# Substitutions in a nanobody designed against the tryptophan synthase alpha chain

Target, the tryptophan synthase alpha chain: MNRISQAFSRGKAFIPYITCGDPSLEVTEQLVYAMADAGADLIELGIPFSDPTAEGSVIQAASKRALDNGTTTDNIFKMVKKVRKNLGIPLIFMTYANVVFSYGTERFIKRAAELDMDGLILPDVPFEEKEDFAGMCRKYGLDLISMIAPTSEERISMIAEEAGGFIYCVSSLGVTGVRSNITTDIGHMISLVKKSRNIPCAVGFGISTPEQAAEMSRQCDGVIVGSAIVKLCGEYGKNCVPYIAEYVKKMKEAVQGIL

Starting nanobody (numbered sequentially along the chain): EVKLVESGGGLVQPGGSLRLSCAASGSEFIFEEMGWYRQTPGKQRDLVADIDIGGSTDYGDSVKGRFTISRDNTKNTVYLQMNSLKPEDTAVYYCYGLLFHILEYWGQGTQVTVSS

Computed backbone of the complex, before any changes:
Amino acid sequence: MNRISQAFSRGKAFIPYITCGDPSLEVTEQLVYAMADAGADLIELGIPFSDPTAEGSVIQAASKRALDNGTTTDNIFKMVKKVRKNLGIPLIFMTYANVVFSYGTERFIKRAAELDMDGLILPDVPFEEKEDFAGMCRKYGLDLISMIAPTSEERISMIAEEAGGFIYCVSSLGVTGVRSNITTDIGHMISLVKKSRNIPCAVGFGISTPEQAAEMSRQCDGVIVGSAIVKLCGEYGKNCVPYIAEYVKKMKEAVQGIL
Amino acid sequence: EVKLVESGGGLVQPGGSLRLSCAASGSEFIFEEMGWYRQTPGKQRDLVADIDIGGSTDYGDSVKGRFTISRDNTKNTVYLQMNSLKPEDTAVYYCYGLLFHILEYWGQGTQVTVSS
Repeated sequence: MNRISQAFSRGKAFIPYITCGDPSLEVTEQLVYAMADAGADLIELGIPFSDPTAEGSVIQAASKRALDNGTTTDNIFKMVKKVRKNLGIPLIFMTYANVVFSYGTERFIKRAAELDMDGLILPDVPFEEKEDFAGMCRKYGLDLISMIAPTSEERISMIAEEAGGFIYCVSSLGVTGVRSNITTDIGHMISLVKKSRNIPCAVGFGISTPEQAAEMSRQCDGVIVGSAIVKLCGEYGKNCVPYIAEYVKKMKEAVQGIL
Repeated sequence: EVKLVESGGGLVQPGGSLRLSCAASGSEFIFEEMGWYRQTPGKQRDLVADIDIGGSTDYGDSVKGRFTISRDNTKNTVYLQMNSLKPEDTAVYYCYGLLFHILEYWGQGTQVTVSS
């Protein structure tokens, strides 16, 4: 059982996302330790990229803070090397195809594997275009995380059969804004995935509170939270670590049913 | 190709109302967050309002109590009801959508002008 699969074997997983270098790589390192100590089962590490046409959003502001502070892919790798001396929980990179391509696709994936990273999420790469990244990930023993939305059973089966690590589940057109309808659609999709392959399924949308996390966790194997944590990084800056640790603790307790 | 298209902008007198709409096309995914930012010349974009897929909202301080955001997930569409408009609400309003924590999509913007 690989390290990603082990993260889901101890009950419902909680998976926080942070942008590396927001507000600094020193804070990011402390956040990784603090979130793991607070109960995070797997951590998504965002590699920032600046889009000059977008300004002011929570995610773009986080990326800008990181890049303005000198964050690079190489100094993120140095931070991970230091983290791995002290921490063994699964770590995955989440970034854009252009970041990987600009670094050199094989070079990036080889370096990530040498640093004992467990996986890679490239949300801007559709299933039909993933093979160049997937082939390199297989070569170096890194899981390329698949994303699935509610769709035909045939397409779900096709994606699930090629998936590694866990499946990132998202909502699709036809889901209402009512939370109970969303959880029903996700539960049905996960049942179709499980028909094809026994792989962990985590949900990464519509969750910011312990109550929402508890509700969604009944339908899936784990819960992923990004924007709520990034907002705390922006709000508290260099002082964010204790606030995020407390948030992670409450969220993990909720998915485990310890409310 | 994912596109966000705004509509409903225009000229309105102080104290008036406008309703903005933004429809997403080309995405098989429902956005985890949608919202509105606004920008005046020479300034950065400011949050007006956002709403997540489950209906939780956040508002900029200057619009609280006057603006209401809502969304229709079956149409992947977000709305902004703007009441009690003031001259300082004059700006280009941009629709915003977020997928997978890090994929951002922006509309081309619609002008809202509040003047007598």

All structures and binding effects described here are computational predictions rather than measurements.

## Candidate 1: E33R+G54H+L103F

This combination is predicted to be highly damaging relative to the starting design. In CDR1, Arg33 loses the hydrogen bond that Glu33 makes to target Ser227. In CDR3, Phe103 keeps target Tyr96 and Asp124 but loses Pro123. These losses may outweigh a new hydrogen bond from His54, in CDR2, to the backbone of target Gly206.

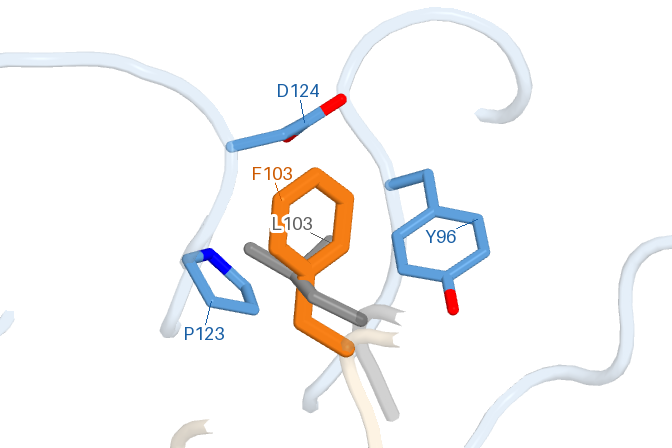
L103F beside target Tyr96, Pro123 and Asp124, with the old side chain gray, the new one orange and target residues blue. Here and below, any dashes link polar atoms that lie close in one sampled model; the text counts only contacts that most of the models share.

## Candidate 2: Y96S+F100Y+I102E

These CDR3 substitutions are expected to reduce affinity sharply, and no reliable complex is obtained. In the starting design, binder Tyr96 rests on target Ser57, Phe100 on target Pro123, Met147, Tyr168 and Val170, and Ile102 on target Tyr17, Ile59 and Met94, among others. Adding a hydroxyl and a charge to such nonpolar surroundings is plausibly costly.

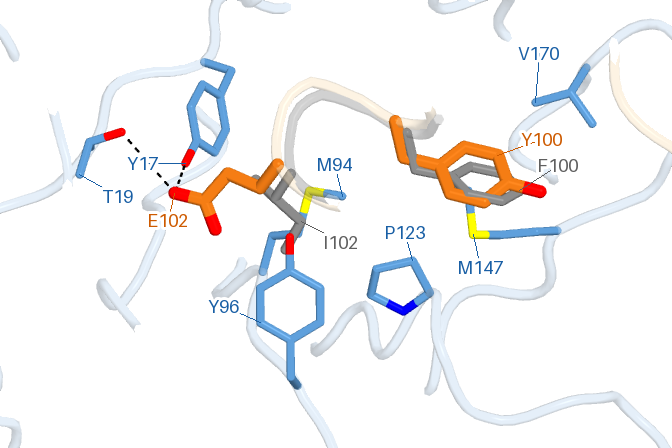
I102E and F100Y among target Tyr17, Met94, Tyr96, Pro123, Met147 and Val170.

## Candidate 3: I102K+L103F

Predicted binding is greatly reduced, and the model cannot place the nanobody with confidence. The original Ile102 and Leu103 both lie against target Tyr96 and Pro123. Lysine would bring a charge into this hydrophobic patch, although Phe103 may share the blame.

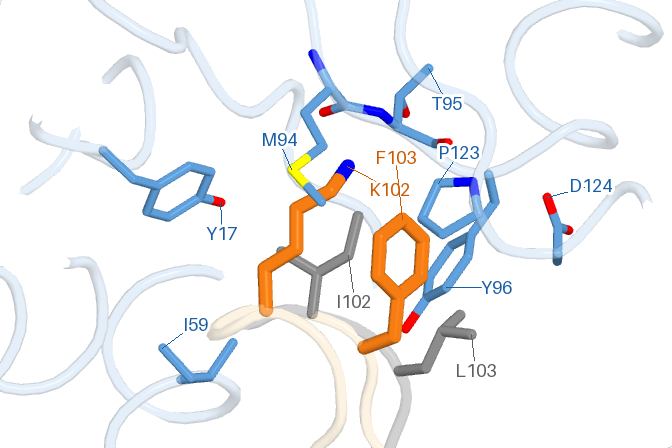
I102K and L103F with target Tyr17, Met94, Tyr96, Pro123 and Asp124.

## Candidate 4: F100E+H101M

This CDR3 pair is predicted to be very harmful, leaving the binding geometry uncertain. The original His101 sits against target Tyr17, Met94, Ile224 and Gly226 and hydrogen-bonds to Tyr168. Methionine is ill suited to replace that bond, and glutamate is probably a poor match for the nonpolar site of Phe100.

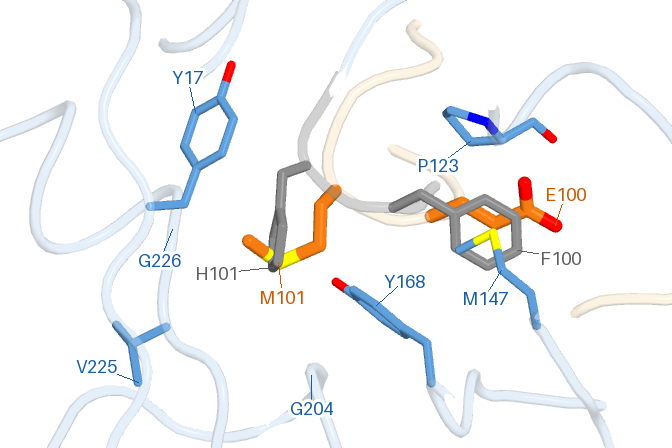
H101M and F100E near target Tyr17, Pro123, Met147, Tyr168 and Gly226.

## Candidate 5: E28I+I102M+E104Q

Together these substitutions are expected to hurt considerably. Met102 loses target Ile59, and Phe100 loses target Tyr168. Yet Ile28 in CDR1 gains a backbone hydrogen bond with target Leu173, and Gln104 in CDR3 still bonds to target Ser57 and Gln60, so the contacts explain the large drop only partly.

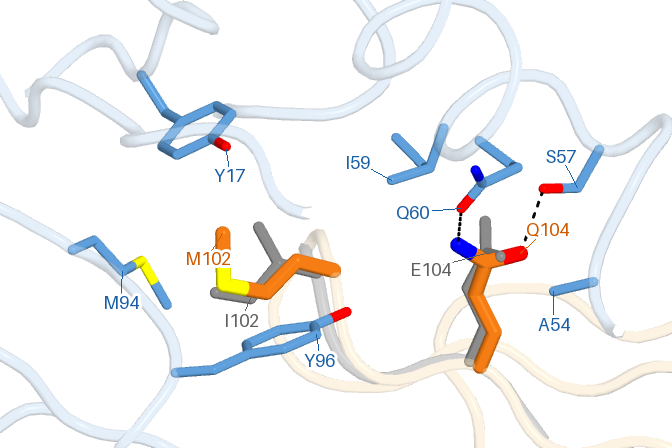
I102M and E104Q with target Tyr17, Ser57, Ile59, Gln60, Met94 and Tyr96.

## Candidate 6: S56D+F100P

A large loss of affinity is predicted, with no dependable placement on the target. Ser56 in CDR2 has no stable contact to lose, so suspicion falls mainly on Pro100, which removes the aromatic ring and constrains the CDR3 backbone.

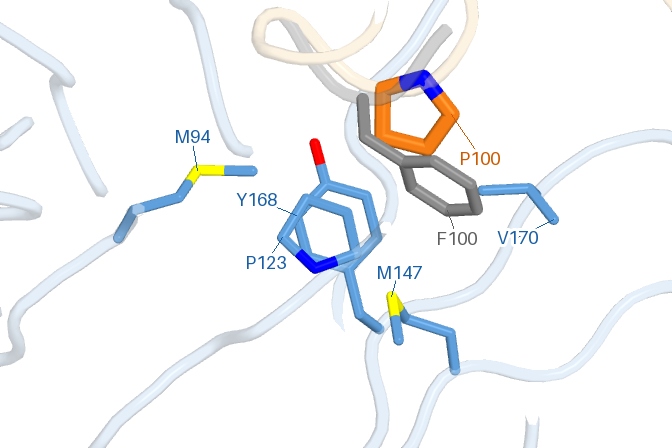
F100P overlaid on the earlier design's pose, near target Met94, Pro123, Met147, Tyr168 and Val170.

## Candidate 7: I53V+Y96I+F100L

Predicted binding is reduced. Val53 in CDR2 keeps target Phe205 but loses Ile182. Binder Ile96 only grazes target Ser57, which framework Trp106 no longer contacts. Leu100 retains the partners of Phe100, suggesting that another hydrophobic residue can occupy this site, though perhaps less fully.

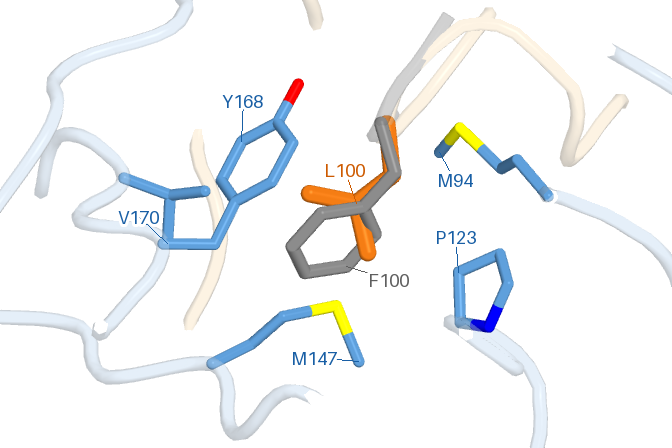
F100L among target Met94, Pro123, Met147, Tyr168 and Val170.

## Candidate 8: D50N+G54D+F100N

This set is predicted to be severely damaging and yields no trustworthy complex. In the starting CDR2, Asp50 only brushes target Lys231, and Gly54 makes no lasting contact. A small polar amide in the hydrophobic site of Phe100 is a likely cause, but the CDR2 changes may contribute.

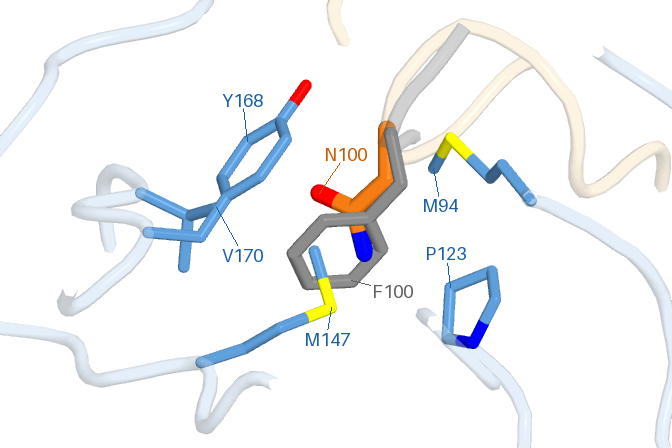
F100N beside target Met94, Pro123, Met147, Tyr168 and Val170.

## Candidate 9: I30L+G54L

The pair is expected to enhance affinity and becomes the running best. Leu30 in CDR1 preserves the backbone hydrogen bond to target Ser171 and the packing along Ser171 to Leu173. Leu54 supplies a side chain where glycine has none, reaching target Ile182 and Gly206. This added nonpolar contact may explain the gain, even though binder Leu98 loses target Ile59.

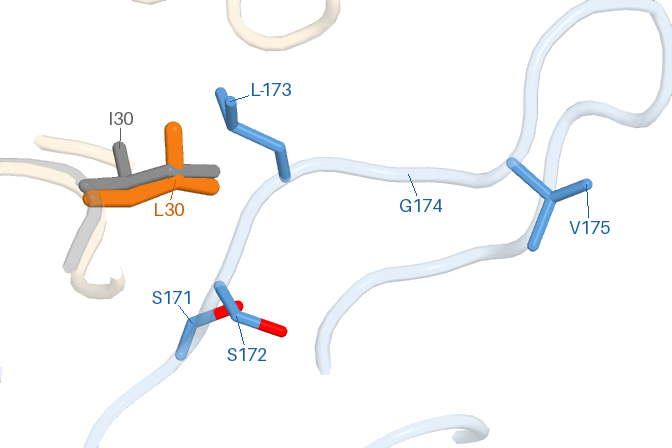
I30L along target Ser171, Ser172, Leu173, Gly174 and Val175.

## Candidate 10: L30I+I102M

Against the new running best, these substitutions are predicted to be harmful. Restoring Ile30 leaves that position's contacts intact, while Met102 again misses target Ile59. Leu54 loses target Ile182, and His101 exchanges packing on target Gly204 and Ile224 for a hydrogen bond to Glu44. Flexible methionine may fit less well than branched isoleucine, but its effect is not isolated.

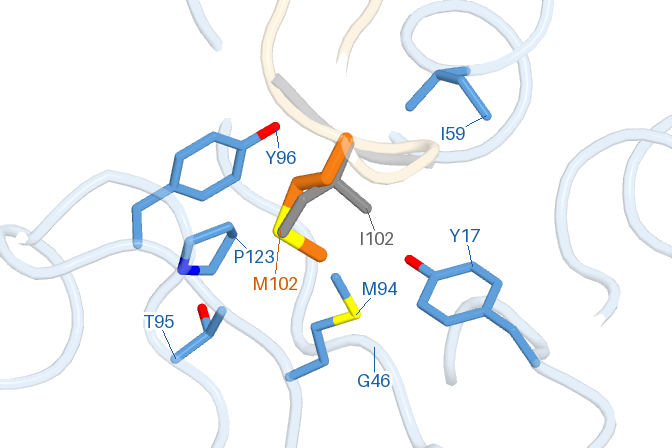
I102M with target Tyr17, Ile59, Met94, Thr95, Tyr96 and Pro123.

## Candidate 11: D52S+I53V

These CDR2 substitutions are predicted to be helpful and join Leu30 and Leu54 in the running best. Ser52, like Asp52, only skims target Gly206, and Val53 keeps target Phe205 while losing Ile182. Leu54 shifts from target Ile182 to Ile207 and Gln212. Smaller neighbors, with one charge removed, may let it settle better. Val53 also appears in the unfavorable candidate 7, so its own contribution is unclear.

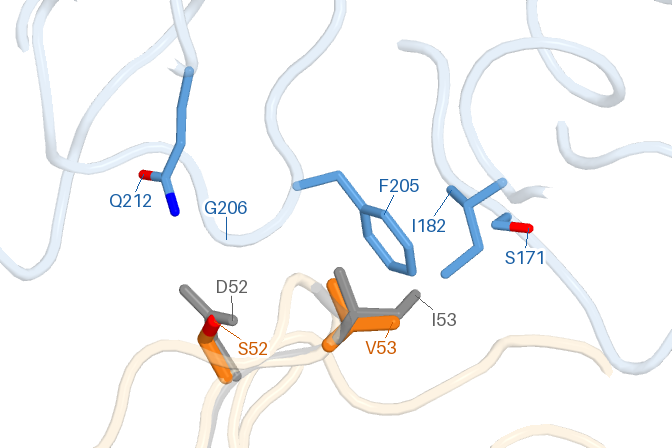
I53V and D52S near target Ile182, Phe205, Gly206 and Gln212.

## Candidate 12: H101E+E104H

This exchange within CDR3 is expected to reduce affinity. Glu101 keeps the hydrogen bond to target Tyr168, but puts a negative charge beside target Glu44, to which His101 bonds in the running best. His104 rests on target Gln60 without the hydrogen bonds of Glu104 to Ser57 and Gln60. Both the repulsion and the lost bonds could contribute.

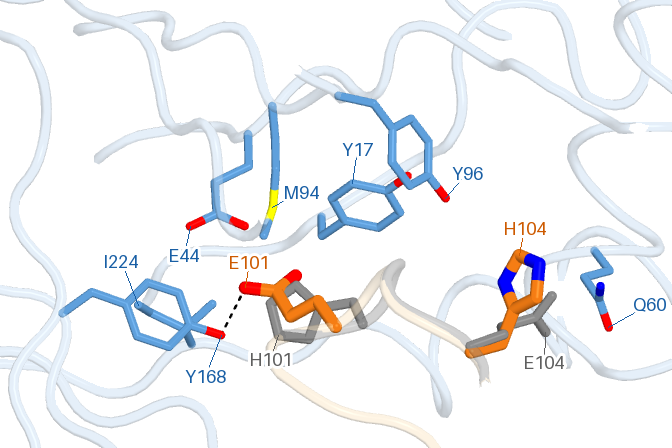
H101E and E104H with target Tyr17, Glu44, Gln60, Met94 and Tyr168.

## Candidate 13: I102Y+E104F

The two aromatic substitutions are expected to hurt badly. Tyr102 reaches target Gly46 and bonds to the Ile47 backbone, but gives up target Pro123 and the backbone hydrogen bond to target Tyr96, suggesting that the ring is too bulky to sit as isoleucine does. Phe104 cannot maintain the bonds to target Ser57 and Gln60, and binder Glu33 loses its bond to target Ser227.

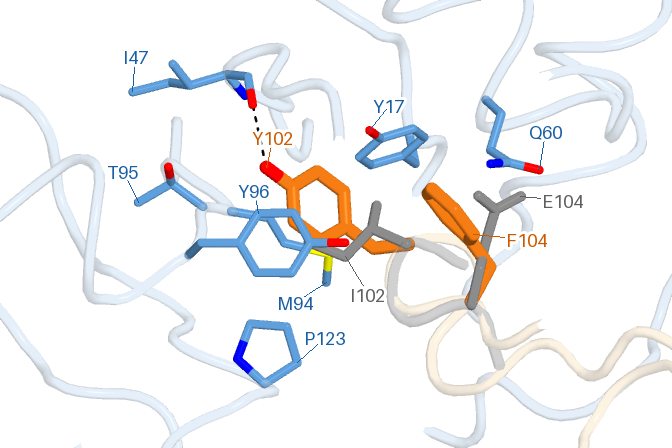
I102Y and E104F with target Tyr17, Ile47, Gln60, Met94, Tyr96 and Pro123.

## Candidate 14: V53A+Y96E+E104D

Predicted binding is improved, and all three substitutions enter the running best. Ala53 still touches target Phe205, and binder Glu96 still touches target Ser57. Asp104 keeps the hydrogen bond to target Ser57 and now packs against Gln60. Meanwhile, Ser52 gains a bond to the target Gly206 backbone, and Leu30 and Leu54 both reach target Ile182. The small alanine may allow this closer fit, though the gain cannot be assigned to one substitution.

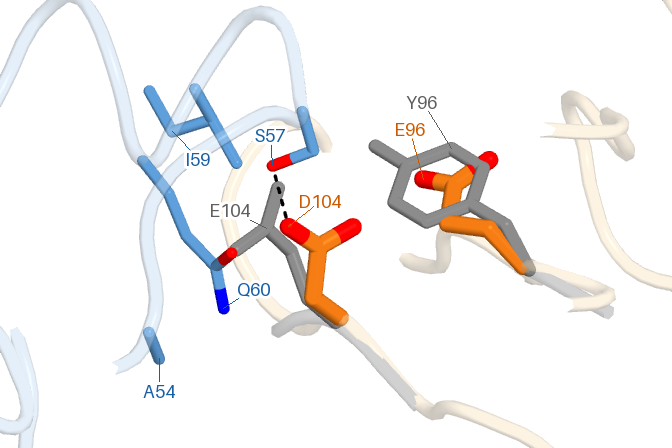
E104D and Y96E beside target Ala54, Ser57, Ile59 and Gln60.

## Candidate 15: F29Y+I102V

This pair is predicted to be tolerated, with essentially no change, and is not carried forward. Tyr29 in CDR1 lies on target Ala149 and Val170 as phenylalanine does. Val102 loses target Thr95 but retains the other partners of Ile102 and the backbone bond to target Tyr96, consistent with a site that accepts compact, branched side chains.

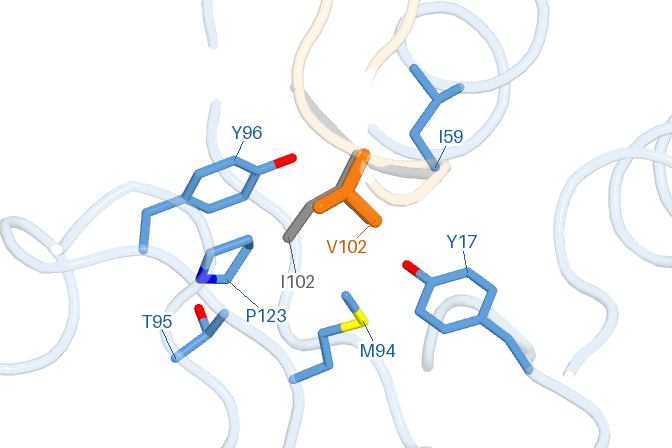
I102V with target Tyr17, Ile59, Met94, Thr95, Tyr96 and Pro123.

## Candidate 16: L103V+D104Y

These substitutions are predicted to be damaging. The shorter Val103 keeps target Pro123 but loses Tyr96 and Asp124, while Tyr104 forfeits the hydrogen bond to target Ser57. Phe100 also loses target Tyr168. A new salt bridge between binder Asp58 and target Lys231 apparently does not compensate.

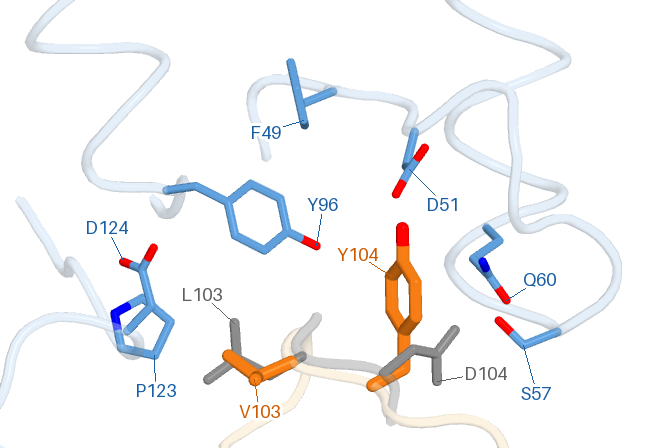
D104Y and L103V with target Ser57, Gln60, Tyr96, Pro123 and Asp124.

## The final design and what the target favors

Candidate 14 is the overall best, carrying I30L+D52S+I53A+G54L+Y96E+E104D relative to the start. Its predicted binding is greatly improved, and its interface is modelled with confidence.

Final nanobody: EVKLVESGGGLVQPGGSLRLSCAASGSEFLFEEMGWYRQTPGKQRDLVADISALGSTDYGDSVKGRFTISRDNTKNTVYLQMNSLKPEDTAVYYCEGLLFHILDYWGQGTQVTVSS

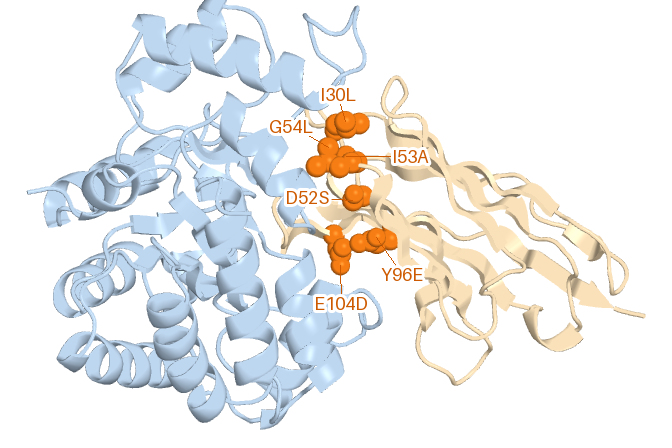
The final complex, with the target pale blue, the binder pale orange and side chains that differ from the start as orange spheres.

Because every candidate combines substitutions, preferences at single positions are inferences. The predictions favor preserving the CDR3 core: Phe100 against target Met147, Tyr168 and Val170; His101 bonding to target Tyr168; isoleucine or valine at 102 against target Tyr17, Met94 and Tyr96; and Leu103 spanning target Tyr96, Pro123 and Asp124. Binder position 104 appears best served by an acidic side chain that bonds to target Ser57.

Around this core, the predictions favor small residues at binder positions 52 and 53, next to target Phe205 and Gly206, with Leu54 covering target Ile182, Ile207 and Gln212. In CDR1, they support an aromatic residue at 29, Leu30 along the target Ser171 loop, and Glu33 bonding to target Ser227.

The predictions argue against polar residues or proline at binder position 100, a negative charge at 101 near target Glu44, and charged, long or aromatic side chains at 102. They also disfavor phenylalanine or valine at 103 and rings at 104.